Researcher: The target is the SH2 domain of Caenorhabditis elegans tyrosine-protein kinase abl-1: WYHGKISRSDSEAILGSGITGSFLVRESETSIGQYTISVRHDGRVFHYRINVDNTEKMFITQEVKFRTLGELVHHHSVHADGLICLLMYPA

The starting antibody Fv, numbered sequentially along each chain, is: VH: QVQLQQSGPRLVRPSQTLSLTCAISGDSVSNLGVVWNWIRQSPSRGLEWLGYTMIFFRVRNDYAVSVKSRITVNPDTSRNQFTLQLNSVTPEDTALYYCARVGNGNALDYWGQGTLVTVSS VL: QSALTQPASVSGSPGQSITISCTGTSSDVGLILLLSWYQQHPDKAPKVLLYYATRRASGVSSRFSGSKSGNTASLTISGLQAEDQADYHCSSVLLNFRRVFGGGTKLTVL

Here is the predicted structure of the unmutated complex.
């Protein structure tokens, strides 16, 4: 599910044959150290920046923060919480 | 660092079950979302993907259509290994069997040493 | 039944460059993007050379390079050496982790 540095267009191509809930996590090519969730929903791919606060905790919304990408992905596999859908099928 | 060590019988009689084990060192079979594969190779069919197991919060599996009715792949977290069972074998199942881990770019970055399995009376 | 097509064999002389193609039989661009290349010497397991079609795996010589265009990926071996004589496989993954392999290419160093 973690693809490292791949572009937005590459992530869309990878998810192009997926079903709703197909996802990956990638590192931004232009913003060093910034991660993005790319997830397919109803034939479209949506991209969500993973924010990092000054204590290095990661989050989609300010209400729920995580120490690792794995914890963030686990949470959003059972709660959408700001995403269009659940992270159901790793790519 | 990561090594995949295969074990299992090299001769199996027709109609019996082929069982192979892939022991993992330097990584964990329970590593989140890592895909563990079985692949076989024969002169007539080349490399043929058989199936995978993956732990993504629960065990997930899928298998090639050609063997789907006869195959099972299971992780064993207590022994840090995964297994292949192929039921009702025929001489056409004679092949060199490999286990392999999926890594960067969904490539197979570590392979077992291979197990040549002969199905013969 | 393979979704990936490779030539059965290629040959070249030491010092030359050769190219092995791998063409998808579908228009799925993701299939070529997730494509990987493997070298297999006789009686040995395959070894990954490239992933994401063009990126070299750790420890792989810069003589091995990859390119992609449309639904075709290419492996190029420059400065051909006797030890490059081996089978070369391309492989990719469908979204549901179902894996496909090309038919393989035997490289002969003359």
């Amino acid at each position: 599910w973690y693809h490292g540095k791949i572009s937005r267009s590459d992530s869309e191509a990878i998810l192009g044959s997926g079903i709703t809930g197909s996802f990956l996590v990638r590192e931004s090519e232009t913003s060093i150290g910034q991660y993005t969730i790319s997830v397919r929903h109803d034939g479209r791919v949506f991209h969500y920046r993973i924010n990092v606060d000054n204590t290095e905790k990661m989050f989609i919304t300010q209400e729920v923060k995580f120490r690792t990408l794995g914890e963030l992905v686990h949470h959003h596999s059972v709660h959408a919480d700001g995403l269009i859908c659940l992270l159901m099928y790793p790519a | 660092q990561v090594q995949l060590q295969q074990s299992g019988p090299r001769l199996v009689r027709p109609s019996q079950t082929l069982s192979l084990t892939c022991a993992i060192s330097g990584d964990s079979v329970s590593n989140l979302g890592v895909v563990w594969n079985w692949i076989r190779q024969s002169p007539s069919r080349g490399l043929e993907w058989l199936g995978y197991t993956m732990i993504f919060f629960r065990v997930r599996n899928d298998y090639a259509v050609s063997v789907k009715s006869r195959i099972t792949v299971n992780p064993d977290t207590s022994r840090n290994q995964f297994t292949l069972q192929l039921n009702s074998v025929t001489p056409e199942d004679t092949a060199l069997y490999y286990c392999a881990r999926v890594g960067n770019g969904n490539a197979l970055d570590y392979w077992g040493q291979g197990t040549l399995v002969t199905v013969s009376s | 039944q393979s979704a990936l097509t490779q030539p059965a064999s290629v040959s070249g002389s030491p010092g030359q460059s050769i190219t092995i193609s791998c063409t998808g039989t579908s228009s799925d661009v993701g299939l070529i993007l997730l494509l990987s290349w493997y070298q297999q010497h006789p009686d040995k397991a395959p070894k990954v050379l490239l992933y994401y079609a063009t990126r070299r795996a750790s420890g792989v010589s810069s003589r091995f390079s990859g390119s992609k265009s449309g639904n075709t990926a290419s492996l190029t071996i420059s400065g051909l050496q006797a030890e490059d004589q081996a089978d070369y496989h391309c492989s990719s993954v469908l979204l549901n982790f179902r894996r496909v392999f090309g038919g393989g290419t035997k490289l002969t160093v003359l």

Modeller: All structures and effects here are computed predictions about the interface, not measurements.

Researcher: The first step is light L95E+F97Y in CDR-L3, where Leu95 touches target Ser17 and Phe97 rests on target Pro90 and Ala91. What happens?

Modeller: Predicted binding is reduced, so the start remains the baseline. No reliable pose emerges, but a charge may be poorly tolerated at light 95.

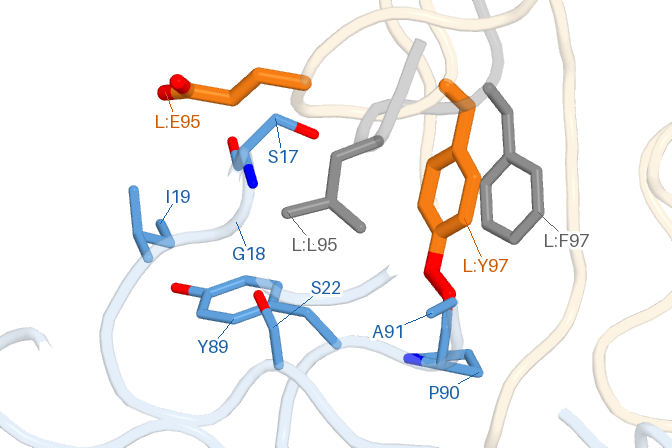
Light L95E+F97Y near target Ser17, Pro90 and Ala91, with old side chains gray, new ones orange and target residues blue. Throughout, dashed lines are the polar contacts of just the one model drawn; the text counts only contacts that most of the models share.

Researcher: And light L95I+F97Y, replacing the same residues?

Modeller: This is predicted to be beneficial and becomes the baseline. Ile95 meets target Leu15, Ser17 and Ala91, while Tyr97 keeps the ring's packing and hydrogen-bonds to the target Trp1 backbone. Only position 95 differs from the previous step, suggesting that this site prefers a hydrophobic side chain to an acid.

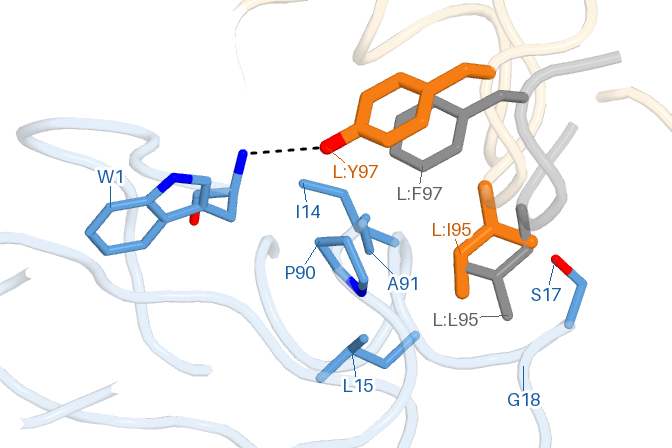
Light L95I+F97Y with target Trp1, Leu15, Ser17, Pro90 and Ala91.

Researcher: What about heavy N106H + light I95L? Heavy Asn106, in CDR-H3, grazes target His3 and Ala91, and light Ile95 has the contacts just described.

Modeller: The pair is predicted to be strongly deleterious. Heavy His106 bonds to the target Ala91 backbone, and light Leu95 trades target Ala91 for Ile14. Light Tyr97 shifts its backbone bonding from target Trp1 to Pro90 and Ala91. That rearrangement may be costly, though either substitution could cause it.

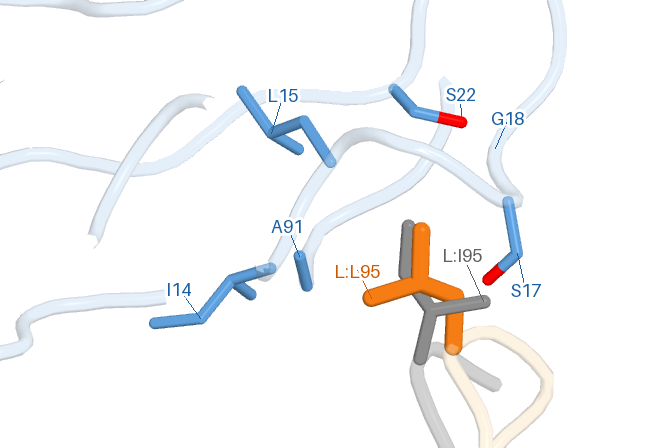
Light I95L beside target Ile14, Leu15, Ser17 and Ala91.

Researcher: Next is heavy G33F + light N96F. Heavy Gly33, in CDR-H1, only brushes target Trp1, and light Asn96 has no lasting contact.

Modeller: Predicted binding is improved, and both substitutions carry forward. Heavy Phe33 lies against target Trp1 and Tyr2, and light Phe96 against target Ser22, Tyr89 and Ala91. The rings probably cover previously unused surface, although their contributions cannot be separated.

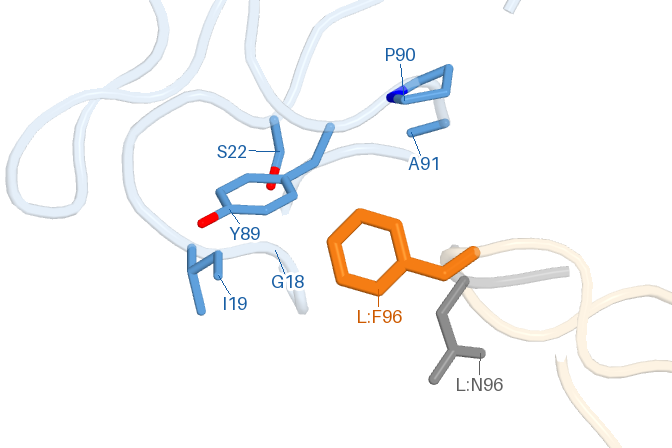
Light N96F with target Ser22, Tyr89 and Ala91.

Researcher: Light Leu33, in CDR-L1, contacts target Asp10 and Ile14. How does L33Y fare?

Modeller: It is predicted to be harmful. Tyr33 keeps both contacts and hydrogen-bonds to Asp10, but light Ile95 and Phe96 move from target Ala91 and Ser22 toward Gly18 and Ile19. These contacts do not clearly explain the loss.

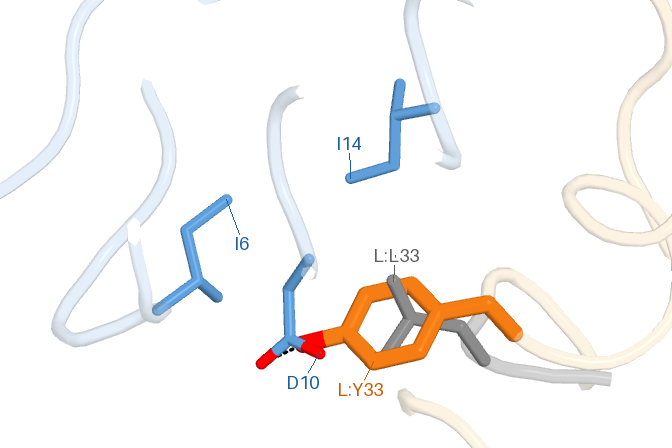
Light L33Y near target Ile6, Asp10 and Ile14.

Researcher: Consider heavy R60N + light R55V. Heavy Arg60, in CDR-H2, leans on target Pro90, and light Arg55, in CDR-L2, bonds to the target Lys5 backbone.

Modeller: Together they reduce predicted binding. Neither replacement holds a target contact, probably because both are too short to match arginine's reach.

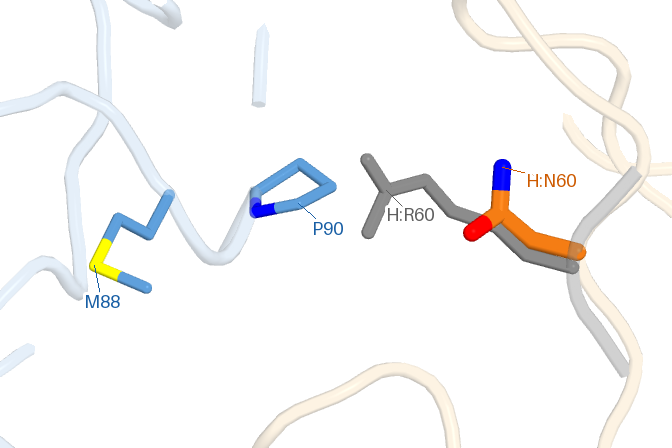
Heavy R60N with target Met88 and Pro90.

Researcher: What of light F96N+Y97F? Phe96 touches target Ser22, Tyr89 and Ala91, while Tyr97 bonds to target Trp1 and covers Pro90 and Ala91.

Modeller: Predicted binding is greatly reduced, and the pose is uncertain. Removing both the ring at 96 and the hydroxyl at 97 plausibly sacrifices packing and a hydrogen bond together.

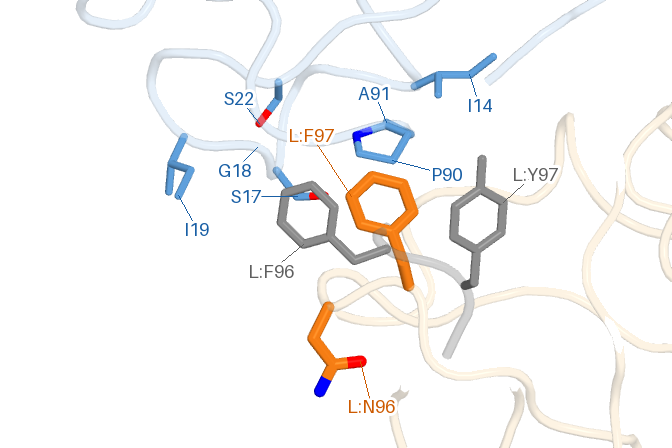
Light F96N+Y97F overlaid on the baseline pose, near target Ser22, Pro90 and Ala91.

Researcher: And heavy N106H alone? Asn106 now just skims target His3.

Modeller: It is predicted to be helpful and joins the baseline. His106 makes only glancing contact with target Trp1, His3 and Ala91, and packing shifts elsewhere, so the reason is unclear. This points to light I95L as the liability in the earlier pairing, though the baseline has since changed.

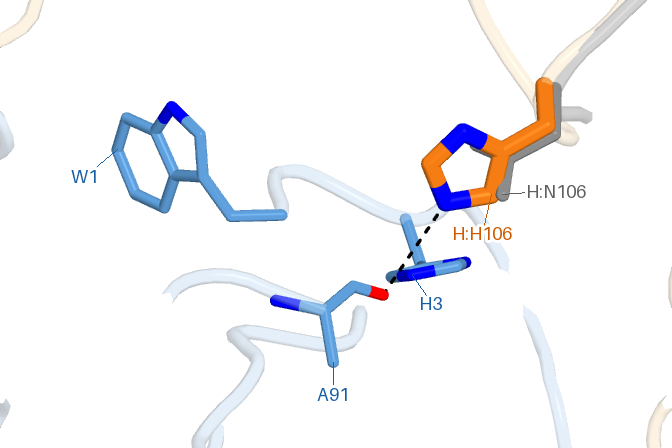
Heavy N106H among target Trp1, His3 and Ala91.

Researcher: Heavy Met54, in CDR-H2, scarcely reaches target Trp1. What does M54F do?

Modeller: The substitution is predicted to be deleterious. Phe54 merely grazes target Pro90, so it seems to add bulk without useful packing.

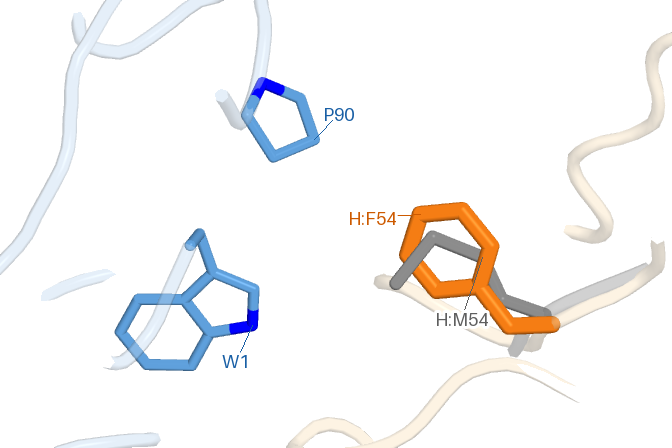
Heavy M54F near target Trp1 and Pro90.

Researcher: Take light Y52V+F96I. Tyr52, in CDR-L2, bonds to target His3 and the Gly4 backbone and touches Ile6. Phe96 now sits against target Ile19 and Tyr89.

Modeller: Predicted binding falls sharply, with no dependable pose. Valine cannot supply tyrosine's hydroxyl, and neither replacement offers a flat ring, so either could contribute.

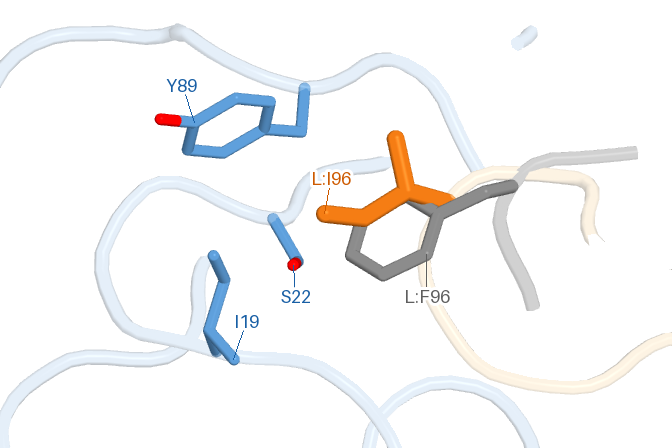
Light F96I with target Ile19, Ser22 and Tyr89.

Researcher: How about light F96T+Y97W? Phe96 has those same partners, and Tyr97 still engages target Trp1, Pro90 and Ala91.

Modeller: This is predicted to be very harmful. No pose is trustworthy, but threonine may cover too little surface, and tryptophan is bulkier than tyrosine and lacks its hydroxyl.

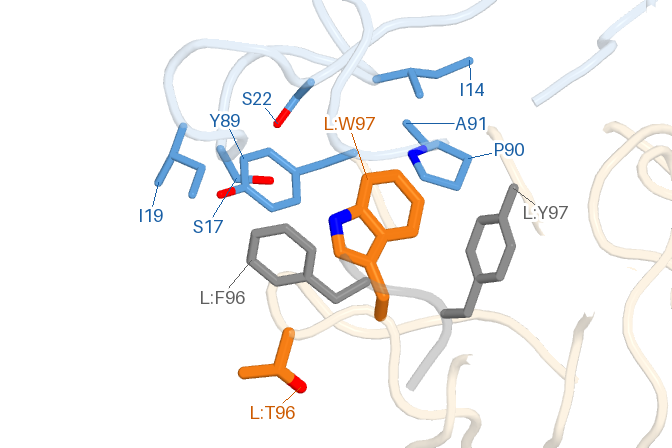
Light F96T+Y97W near target Ile19, Tyr89, Pro90 and Ala91.

Researcher: In CDR-L1, light Leu33 now touches target Asp10, and light Leu34 touches target Ile14. What follows from L33Y+L34P?

Modeller: Predicted binding is much reduced. Tyr33 rests on target Ile14 and bonds to its backbone and to Ser17, while Pro34 loses contact. Since L33Y alone gives a milder loss on an earlier baseline, proline may add harm by removing packing or distorting the loop.

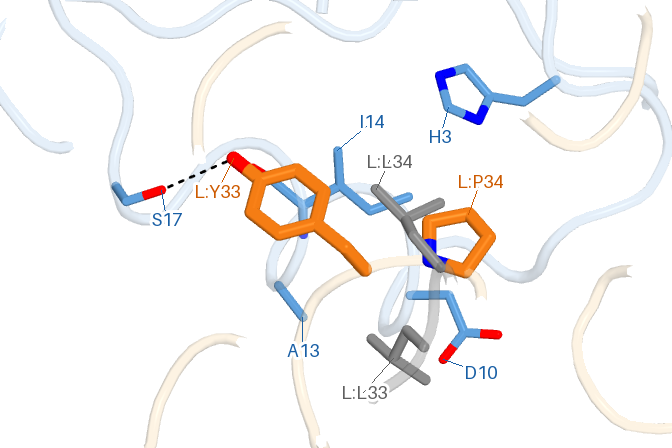
Light L33Y+L34P with target Asp10, Ile14 and Ser17.

Researcher: And heavy H106Y + light R55L? Heavy His106 brushes target Trp1, His3 and Ala91, and light Arg55 still bonds to target Lys5.

Modeller: The prediction is strongly deleterious. Heavy Tyr106 meets target His3 and bonds to the Ala91 backbone, but light Leu55 has no stable partner and light Phe96 leaves target Ile19 and Tyr89. Both steps replacing light Arg55 lose ground, suggesting its bond matters, though neither isolates it.

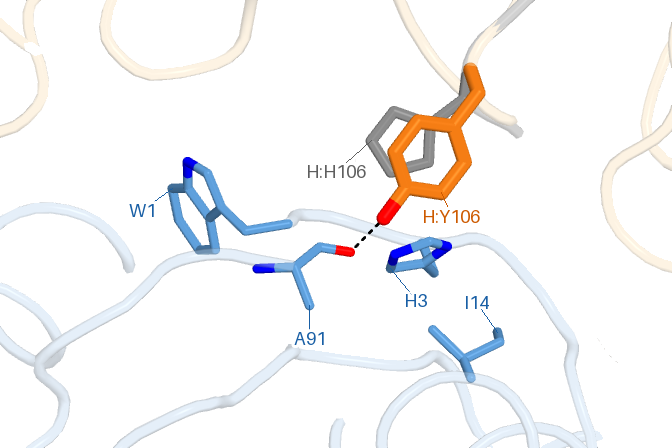
Heavy H106Y beside target Trp1, His3 and Ala91.

Researcher: Now heavy F57L + light L34Y. Heavy Phe57, in CDR-H2, lies on the target helix at Gly70, Val73 and His74, and light Leu34 on target Ile14.

Modeller: These are predicted to be severely harmful. Heavy Leu57 touches target Ser77 instead. Light Tyr34 keeps target Ile14 and bonds to His3, while light Tyr52 and Arg55 lose their bonds to target His3 and Lys5. Weaker helix packing and competition for His3 are both plausible causes.

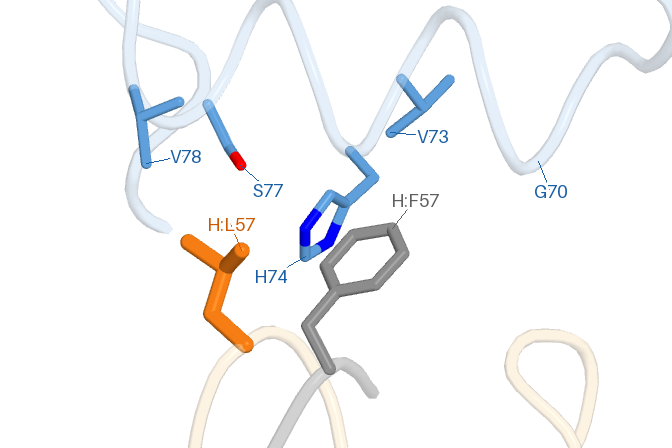
Heavy F57L with target Gly70, Val73, His74 and Ser77.

Researcher: What about heavy F57Y alone, against that same helix?

Modeller: Predicted binding is reduced. Tyr57 bonds to the target Gly70 backbone and keeps His74 but loses Val73, and heavy Phe56 loses target Pro90. Accommodating the hydroxyl may pull both rings from their hydrophobic contacts.

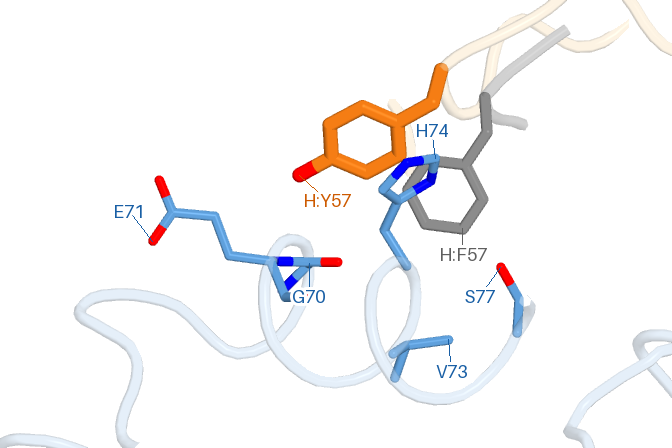
Heavy F57Y with target Gly70, Val73 and His74.

Researcher: Which design ranks best overall?

Modeller: The one carrying heavy G33F+N106H and light L95I+N96F+F97Y, with a confidently modelled interface and predicted binding greatly improved over the start: VH: QVQLQQSGPRLVRPSQTLSLTCAISGDSVSNLFVVWNWIRQSPSRGLEWLGYTMIFFRVRNDYAVSVKSRITVNPDTSRNQFTLQLNSVTPEDTALYYCARVGNGHALDYWGQGTLVTVSS VL: QSALTQPASVSGSPGQSITISCTGTSSDVGLILLLSWYQQHPDKAPKVLLYYATRRASGVSSRFSGSKSGNTASLTISGLQAEDQADYHCSSVLIFYRRVFGGGTKLTVL

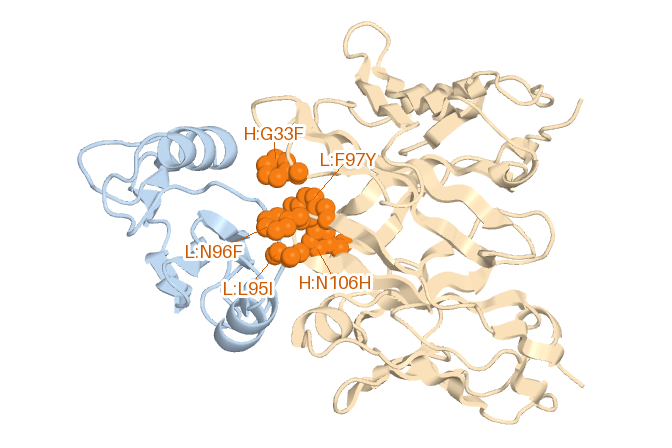
The final complex, with the target pale blue, the binder pale orange and side chains differing from the start as orange spheres.

Researcher: What does this target want from a binder?

Modeller: The predictions favor aromatic packing: heavy Phe33 and Phe56 around target Trp1, heavy Phe57 on the target helix at Val73, and light Phe96 against target Ile19 and Tyr89. They favor hydrogen bonds to the target backbone from light Tyr97, Tyr52 and Arg55, isoleucine at light 95, leucines at light 33 and 34, and histidine at heavy 106. Several of these preferences rest on paired substitutions, and heavy Phe56 on contacts alone.

They disfavor an acid at light 95, phenylalanine at heavy 54, and combinations that shorten the contacting arginines or remove interface rings. They also disfavor tyrosine at light 33 or heavy 57, where a new hydrogen bond still comes with reduced predicted binding.